Scientist: The target is methylated-DNA-protein-cysteine methyltransferase related protein: MEKPDSEPGEVPKHAAPSQPTASQTERCTALYAALAQVPAGCVVSYGELAAHAGLGRAARWVGRILSQLPDGTTLPWHRVICAGGRLGLPTGSHAGAEQRCRLRDEGVPVHNDRVDMPRYGWRPTEHSG

The starting nanobody, numbered sequentially along its chain, is: QVKLEESGGGLVQAGGSLRLSCAASGRTFGIDSMGWFRQTPGKERELVAAISISDGSTHYADSVKGRFTISRDNAKSTVYLQMNSLKPEDTAVYYCAAIDLPGAHVYWGPGTQVTVSS

Predicted structure:
């Protein structure tokens, strides 16, 4: 199974664009809805999140959108990590430090920039209820 | 805070129809879109239909196109999902969602069960 070698981006929060397109509005709606469902104490990869949102193979696009989230968001972007459990945001960056802090506060250990995906990976609907 | 109240779920025979309603109340001025999601046993929660509050454009999952119609009232505080030609595979818990895109926040309803019997 190939894994994209996407570089984790710095998370610069820019001023909102003047208006979203209808296509972007629909895709962001699905992404935000899927992300809002990821519970504290769990993590999900960019690609898995895209799949849960019904967006197909869109890990790079997800990463770009998450990097643009406004300050003060209640969406749990910190719960999104690279495939295989690696944290893509650098420890020395503001966003990377925040991500690690919030994950640890939620009881998700981070060791050597990795999370134990078998234990902490989010599996929505793996059970019937 | 935005609160969502769903209604209209229930038991219906295959080939029948139901209309779901979702009333939004509270601080709704920042909501950019509303939609319906459903969760079937053993599956992930999936988008069924969405409507943009600003221009009324709609989006549907392929599995419901031509059978379901999303709409909203004139006050834009209530969204409906008209479900026609229902199939047993449409059985799910249906959730209303309201999405604040600039604030990056999603509000969910409590969900309503739809059961389609053969």
């Amino acid at each position: 199974m190939e894994k994209p070698d996407s570089e984790p981006g710095e998370v610069p929060k820019h001023a909102a664009p003047s208006q979203p397109t209808a296509s972007q509005t629909e895709r962001c709606t699905a992404l935000y809805a899927a992300l809002a469902q990821v519970p504290a104490g769990c993590v999900v990869s960019y690609g898995e999140l895209a799949a849960h949102a019904g967006l197909g193979r869109a890990a790079r696009w997800v990463g770009r959108i998450l990097s643009q989230l406004p300050d003060g968001t209640t969406l749990p972007w910190h719960r999104v990590i690279c495939a295989g459990g690696r944290l893509g945001l650098p420890t020395g960056s503001h966003a990377g430090a925040e991500q690690r802090c919030r994950l640890r506060d939620e009881g998700v250990p981070v060791h050597n920039d990795r999370v134990d995906m078998p234990r902490y990976g989010w599996r929505p609907t793996e059970h019937s209820g | 805070q935005v609160k969502l109240e769903e209604s209209g779920g229930g038991l219906v025979q295959a080939g029948g129809s139901l209309r779901l309603s979702c009333a939004a109340s509270g601080r709704t001025f920042g909501i950019d879109s509303m939609g319906w999601f459903r969760q079937t046993p053993g599956k992930e929660r999936e988008l069924v239909a969405a409507i943009s509050i600003s221009d009324g454009s709609t989006h549907y999952a392929d599995s419901v196109k031509g059978r379901f119609t999303i709409s909203r009232d004139n006050a834009k505080s209530t969204v409906y999902l008209q479900m026609n030609s229902l199939k047993p595979e449409d059985t799910a818990v249906y959730y209303c969602a309201a999405i604040d895109l600039p604030g990056a926040h999603v509000y969910w309803g409590p969900g309503t069960q739809v059961t389609v019997s053969s």

Colleague: All the structures and binding effects we discuss are inferred by computation, not observed.

Scientist: The first edit is H59->M in CDR2, where the histidine rests against target E26. If that were the only difference from the starting design, would binding remain the same?

Colleague: No, it is predicted to increase, so this becomes the current lead. M59 still packs against target E26, but the pose shifts, and binder H105 and V106 lose their packing with target T74 and A36, respectively. Those contacts don't explain the gain.

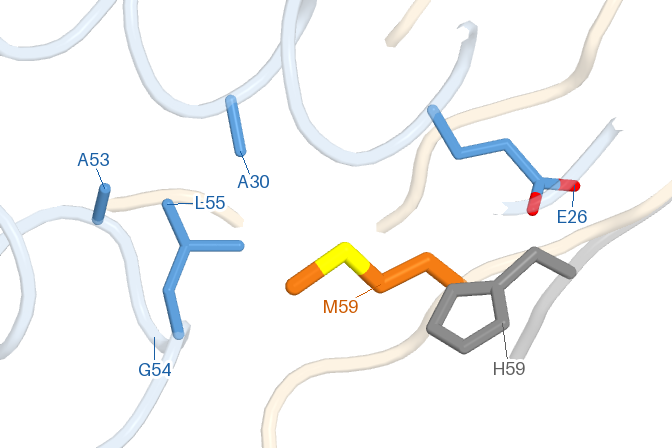
H59->M, with the old side chain in gray, the new one in orange, and target residues including E26 and A30 in blue. In every panel, a dashed line is a polar contact in that particular model; the text follows the consensus of the predictions, so the two can differ.

Scientist: Binder S33 in CDR1 touches target T29 and hydrogen-bonds to it. Would you classify S33->Y as affinity-enhancing, affinity-reducing or neutral?

Colleague: Affinity-reducing in the prediction, so serine stays. The tyrosine bonds and packs with target T25 instead, the pose moves, and binder I99 loses target Y32, although binder H105 gains some packing. The ring may be too large to sit beside T29.

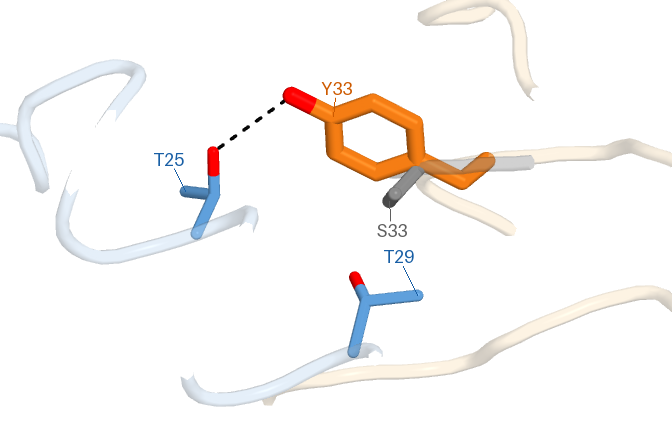
S33->Y beside target T25 and T29.

Scientist: Next is S54->Q + A104->Y + V106->I. S54 in CDR2 has no steady target contact. In CDR3, A104 nestles against target Y32, P70 and L75, with a backbone hydrogen bond to T73, and binder V106 also meets Y32. How would you characterise the impact on the bound state?

Colleague: The modelled bound state is greatly destabilised, and the variant is dropped. No reliable pose emerges. Tyrosine could overcrowd the space around position 104, but the three edits can't be judged separately.

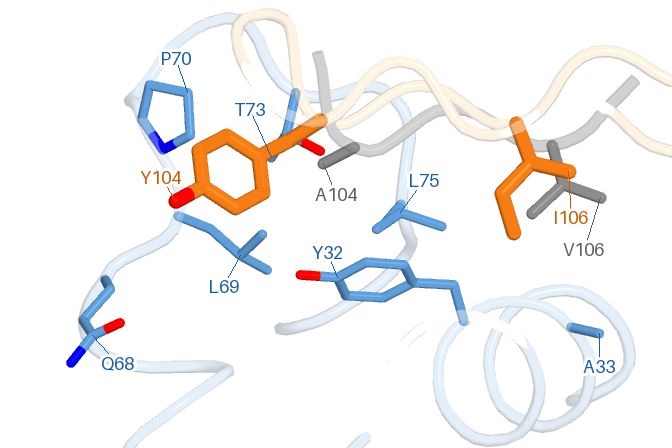
A104->Y + V106->I among target residues including Y32, P70, T73 and L75.

Scientist: Binder I99 in CDR3 lies against target T29 and Y32. I only have budget for variants that improve binding. Does I99->N qualify?

Colleague: It doesn't; predicted binding falls sharply, so I99 is kept. The nanobody can no longer be placed with confidence. A polar amide is probably a poor substitute for a hydrocarbon that covers a threonine and an aromatic ring on the target helix.

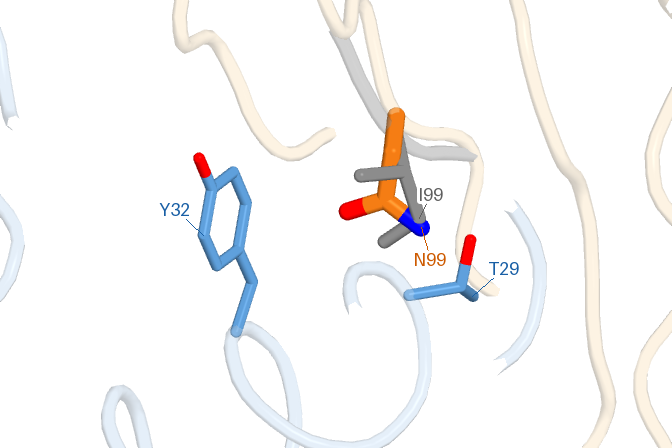
I99->N laid onto the current lead's pose, with target T29 and Y32.

Scientist: Back to binder S33 and its hydrogen bond to target T29. Is binding preserved, improved or reduced following S33->V?

Colleague: Improved, as computed, and V33 joins M59 in the current lead. Valine gives up the hydrogen bond and only grazes target T25 and T29. In the shifted pose, binder H105 and V106 regain their packing with target T74 and A36, while binder L101 loses target T25. The serine's bond seems dispensable, and the benefit may come from how CDR3 settles.

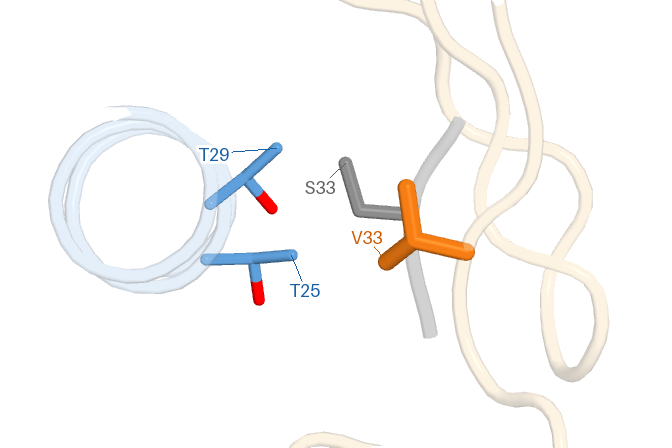
S33->V beside target T25 and T29.

Scientist: Binder V106 now sits against target Y32 and A36. Is complex formation favoured or disfavoured by V106->A?

Colleague: Disfavoured in the model, so valine remains. Alanine only brushes target Y32, A33, A36 and L75. Binder H105 gains a hydrogen bond to the backbone of target T74, and binder W108 gains packing with target Q37, but these apparently don't make up for the nonpolar contact of valine's methyl groups.

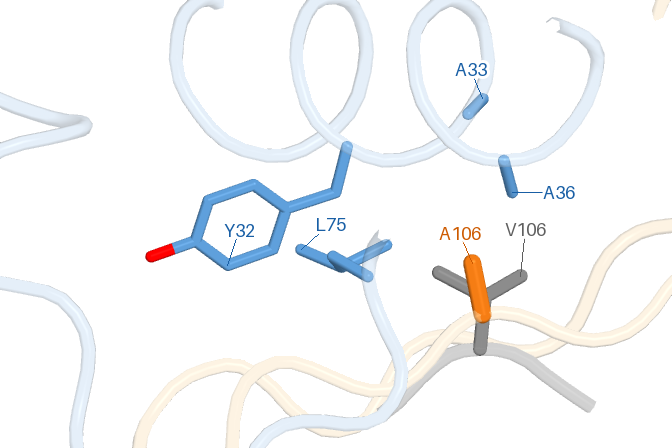
V106->A with target Y32, A33, A36 and L75.

Scientist: Consider V33->L + L101->F + H105->W. V33 lightly touches target T25 and T29. In CDR3, L101 contacts target C28 and Y32, while H105 lies against target T73 and T74 and hydrogen-bonds to the latter. If these were the only differences from the current lead, would binding remain the same?

Colleague: No, it is expected to decrease greatly, and none is carried forward. There is no trustworthy pose to inspect. All three side chains grow, so crowding is plausible, as is loss of the histidine's hydrogen bond, but no single edit can be blamed.

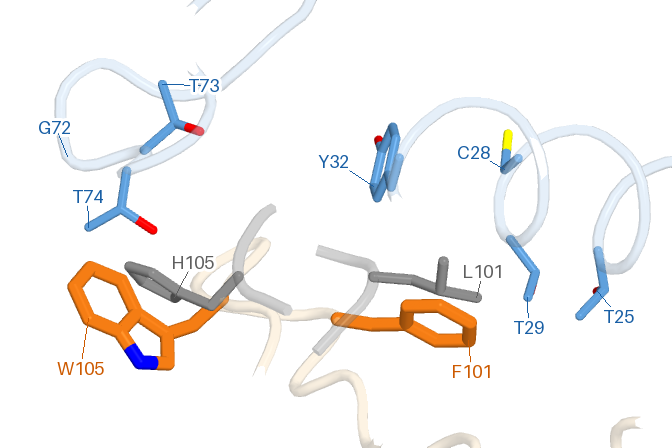
L101->F + H105->W superimposed on the current lead's pose, near target C28, Y32, T73 and T74.

Scientist: Binder M59 touches target E26, binder I99 touches target T29, and binder L101 touches target C28 and Y32. How would you classify M59->V + I99->L + L101->E for affinity?

Colleague: Strongly affinity-reducing, by prediction, so the current lead stands. The binding geometry is left uncertain. Pressing a charged glutamate against a cysteine and an aromatic ring could be costly, since it would have to shed water, though the other two edits may contribute.

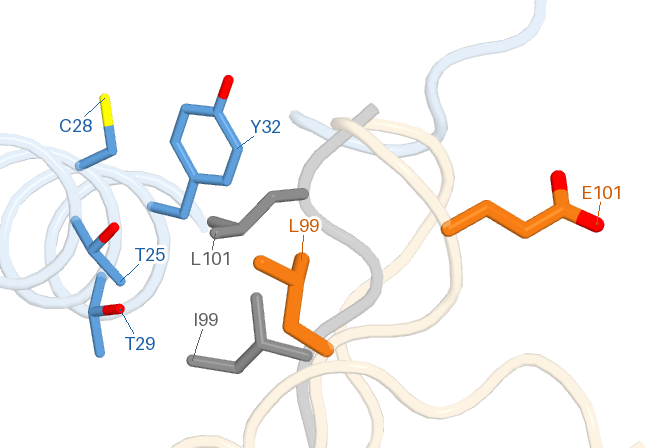
I99->L + L101->E laid onto the current lead's pose, with target T25, C28, T29 and Y32.

Scientist: Binder G103 in CDR3 makes only glancing contact with target P70 and T73. What is the impact of G103->I on the bound state?

Colleague: It is predicted to be destabilised, so glycine stays. Isoleucine merely skims the same two residues, and the contacts offer no explanation. Perhaps the loop needs a backbone shape that a branched side chain resists.

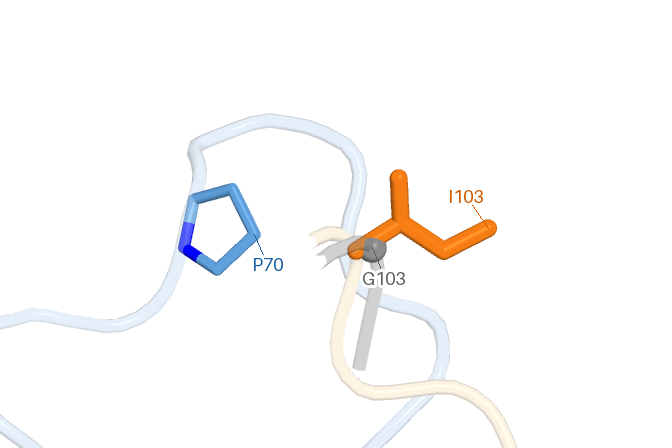
G103->I next to target P70.

Scientist: Binder A104 still sits among target Y32, P70 and L75, with its backbone hydrogen bond to T73. Does A104->S earn a place in my budget?

Colleague: It doesn't; computed binding goes down steeply, and the edit is discarded. No dependable pose is found. Serine adds just a hydroxyl, which suggests that this spot has little tolerance for extra bulk, for polarity, or for both.

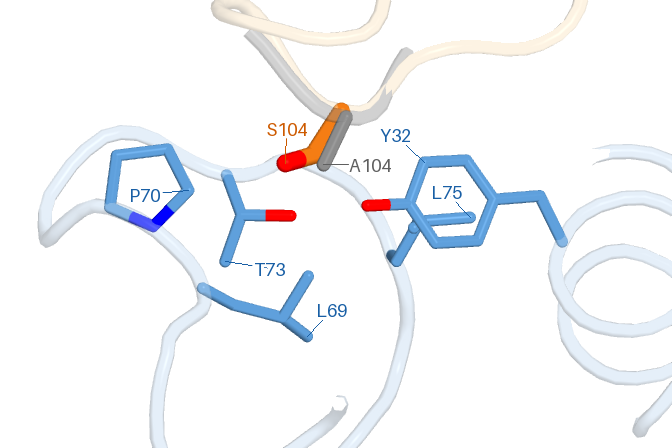
A104->S among target Y32, L69, P70, T73 and L75.

Scientist: Now G30->S + L101->F + A104->G. G30 in CDR1 has no lasting target contact, L101 meets target C28 and Y32, and A104 has the contacts we just covered. Is binding preserved, improved or reduced?

Colleague: Greatly improved in the prediction, and all three edits enter the current lead. S30 still has no steady partner. F101 spreads across target P20, T25, C28, T29 and Y32, with a backbone hydrogen bond to Y32. G104 loses alanine's packing but keeps the bond to target T73 and adds backbone-to-backbone hydrogen bonds with T74 and L75.

Plausibly the ring covers more of the helix, while removing the methyl lets the two backbones approach. The credit can't be divided among the edits. L101->F also appears in the rejected variant with V33->L + H105->W, so a losing combination doesn't rule out each of its members.

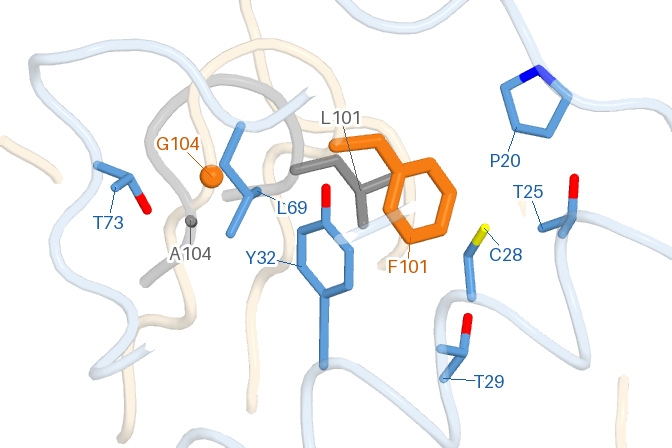
L101->F + A104->G with target residues including P20, T25, C28, T29, Y32 and T73.

Scientist: With binder G104 bonded through its backbone to target T73, T74 and L75, is complex formation favoured or disfavoured by G104->S?

Colleague: Heavily disfavoured, according to the model, so G104 is retained. The complex has no well-defined arrangement. Serine now fares badly in place of both alanine and glycine, consistent with a tight space where its side chain would obstruct the approach to the target loop.

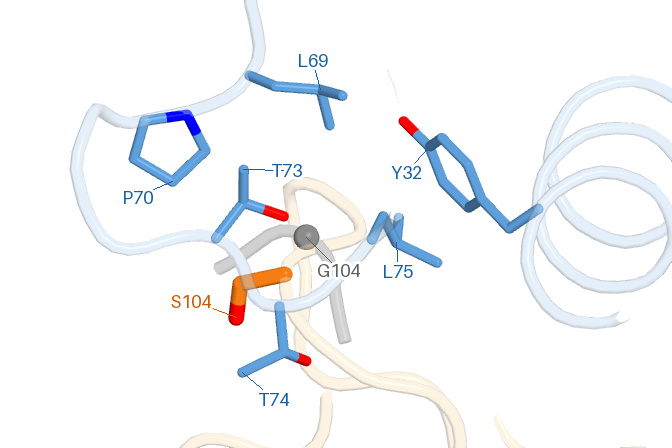
G104->S with target Y32, L69, P70, T73, T74 and L75.

Scientist: Binder F101 covers target P20, T25, C28, T29 and Y32. If F101->H were the only change to the current lead, would binding stay the same?

Colleague: No, a large decrease is predicted, and phenylalanine stays. The new contacts can't be assigned reliably. Histidine keeps a flat ring but is smaller and more polar, so this patch probably needs a hydrophobic surface more than it needs a ring as such.

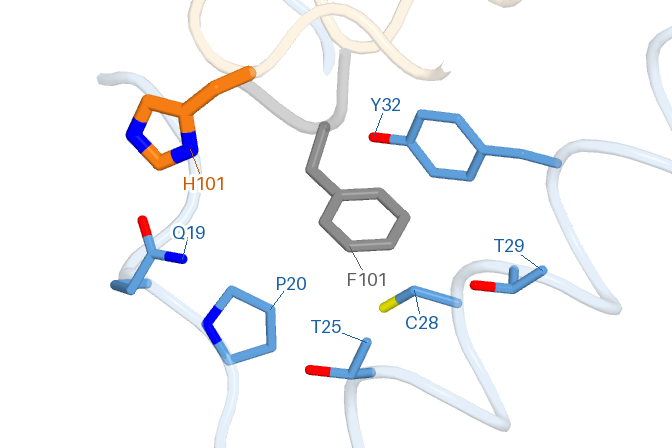
F101->H overlaid on the current lead's pose, near target P20, T25, C28, T29 and Y32.

Scientist: Take I99->V + G104->K + V106->N. I99 contacts target T29 and Y32, G104 bonds to the target loop from T73 to L75, and V106 contacts target Y32 and A36. Is that affinity-enhancing, affinity-reducing or neutral?

Colleague: Affinity-reducing by a wide computed margin, so it is set aside. Without a credible pose, the cause is open. Lysine may not fit at 104, asparagine makes a nonpolar contact polar, and valine shortens the reach of position 99.

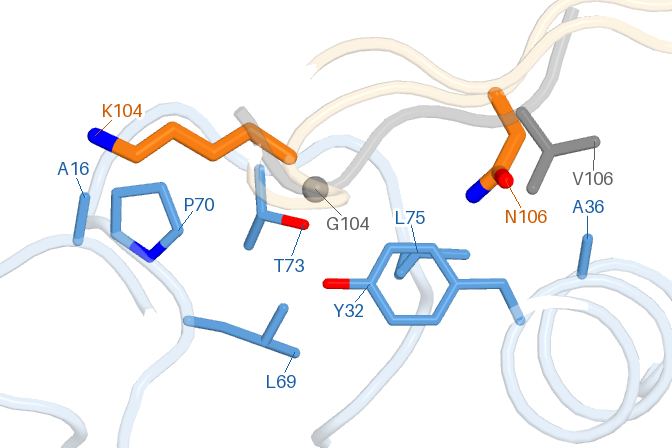
G104->K + V106->N laid onto the current lead's pose, near target Y32, A36, P70, T73 and L75.

Scientist: Binder V33 grazes target T25 and T29, binder F101 covers the patch from target P20 to Y32, and binder P102 in CDR3 just reaches target P17 and P70. What does V33->A + F101->I + P102->L do to the bound state?

Colleague: It is strongly destabilised in the prediction, so the current lead holds. A33 keeps the same faint contacts. I101 loses target T29 but retains the others, including the backbone bond. L102 packs against target S18 and P20, and binder D32 also picks up P20. Added contacts evidently don't guarantee improvement. Losing the broad ring or proline's rigidity could be responsible, but neither is isolated here.

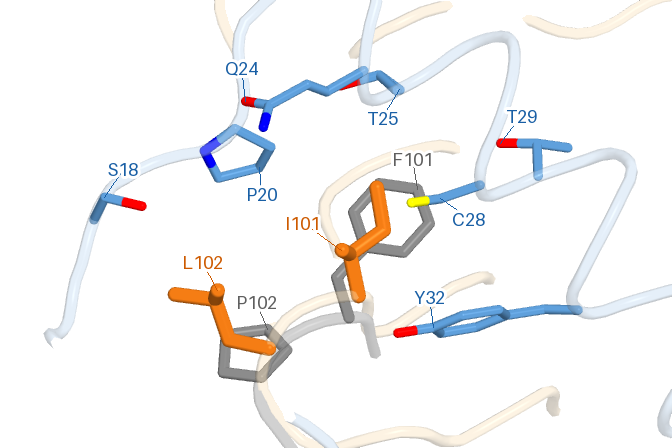
F101->I + P102->L with target residues including S18, P20, T29 and Y32.

Scientist: Given how lightly binder P102 touches target P17 and P70, does P102->E qualify for my budget?

Colleague: It doesn't; predicted binding is about flat, and proline stays. Glutamate makes only marginal contact with target P70. Its charge can probably remain in water, and proline itself appears not to be essential.

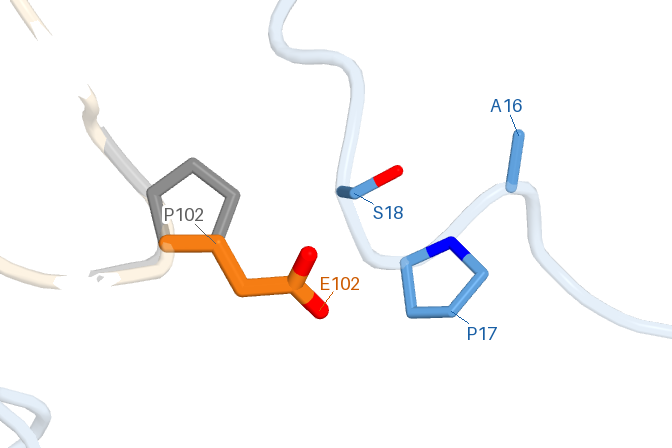
P102->E near target A16, P17 and S18.

Scientist: Which design comes out best overall?

Colleague: The one carrying G30->S + S33->V + H59->M + L101->F + A104->G. It is predicted to bind far better than the start, with a confidently modelled interface: QVKLEESGGGLVQAGGSLRLSCAASGRTFSIDVMGWFRQTPGKERELVAAISISDGSTMYADSVKGRFTISRDNAKSTVYLQMNSLKPEDTAVYYCAAIDFPGGHVYWGPGTQVTVSS

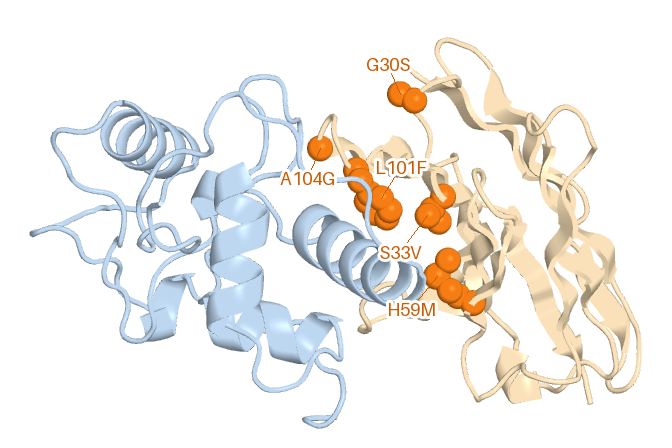
The whole final complex, with the target in pale blue, the binder in pale orange, and side chains that differ from the start as orange spheres.

Scientist: So what does this target want from a binder?

Colleague: The predictions favour a CDR3 that gathers hydrophobic side chains around target Y32: isoleucine at 99, phenylalanine at 101 and valine at 106. Alongside them, binder G104 hydrogen-bonds through its backbone to the target loop from T73 to L75, and binder H105 bonds to target T74.

Outside CDR3, they favour a compact valine at binder position 33 and methionine at 59, against target E26. Framework residues F37, E44 and R45 meet target A33, P124 and Q37, respectively, though no variant tests them.

They disfavour polar replacements at binder positions 99 and 101, trimming 106 to alanine, tyrosine at 33, isoleucine at 103, and even a side chain as small as serine at 104.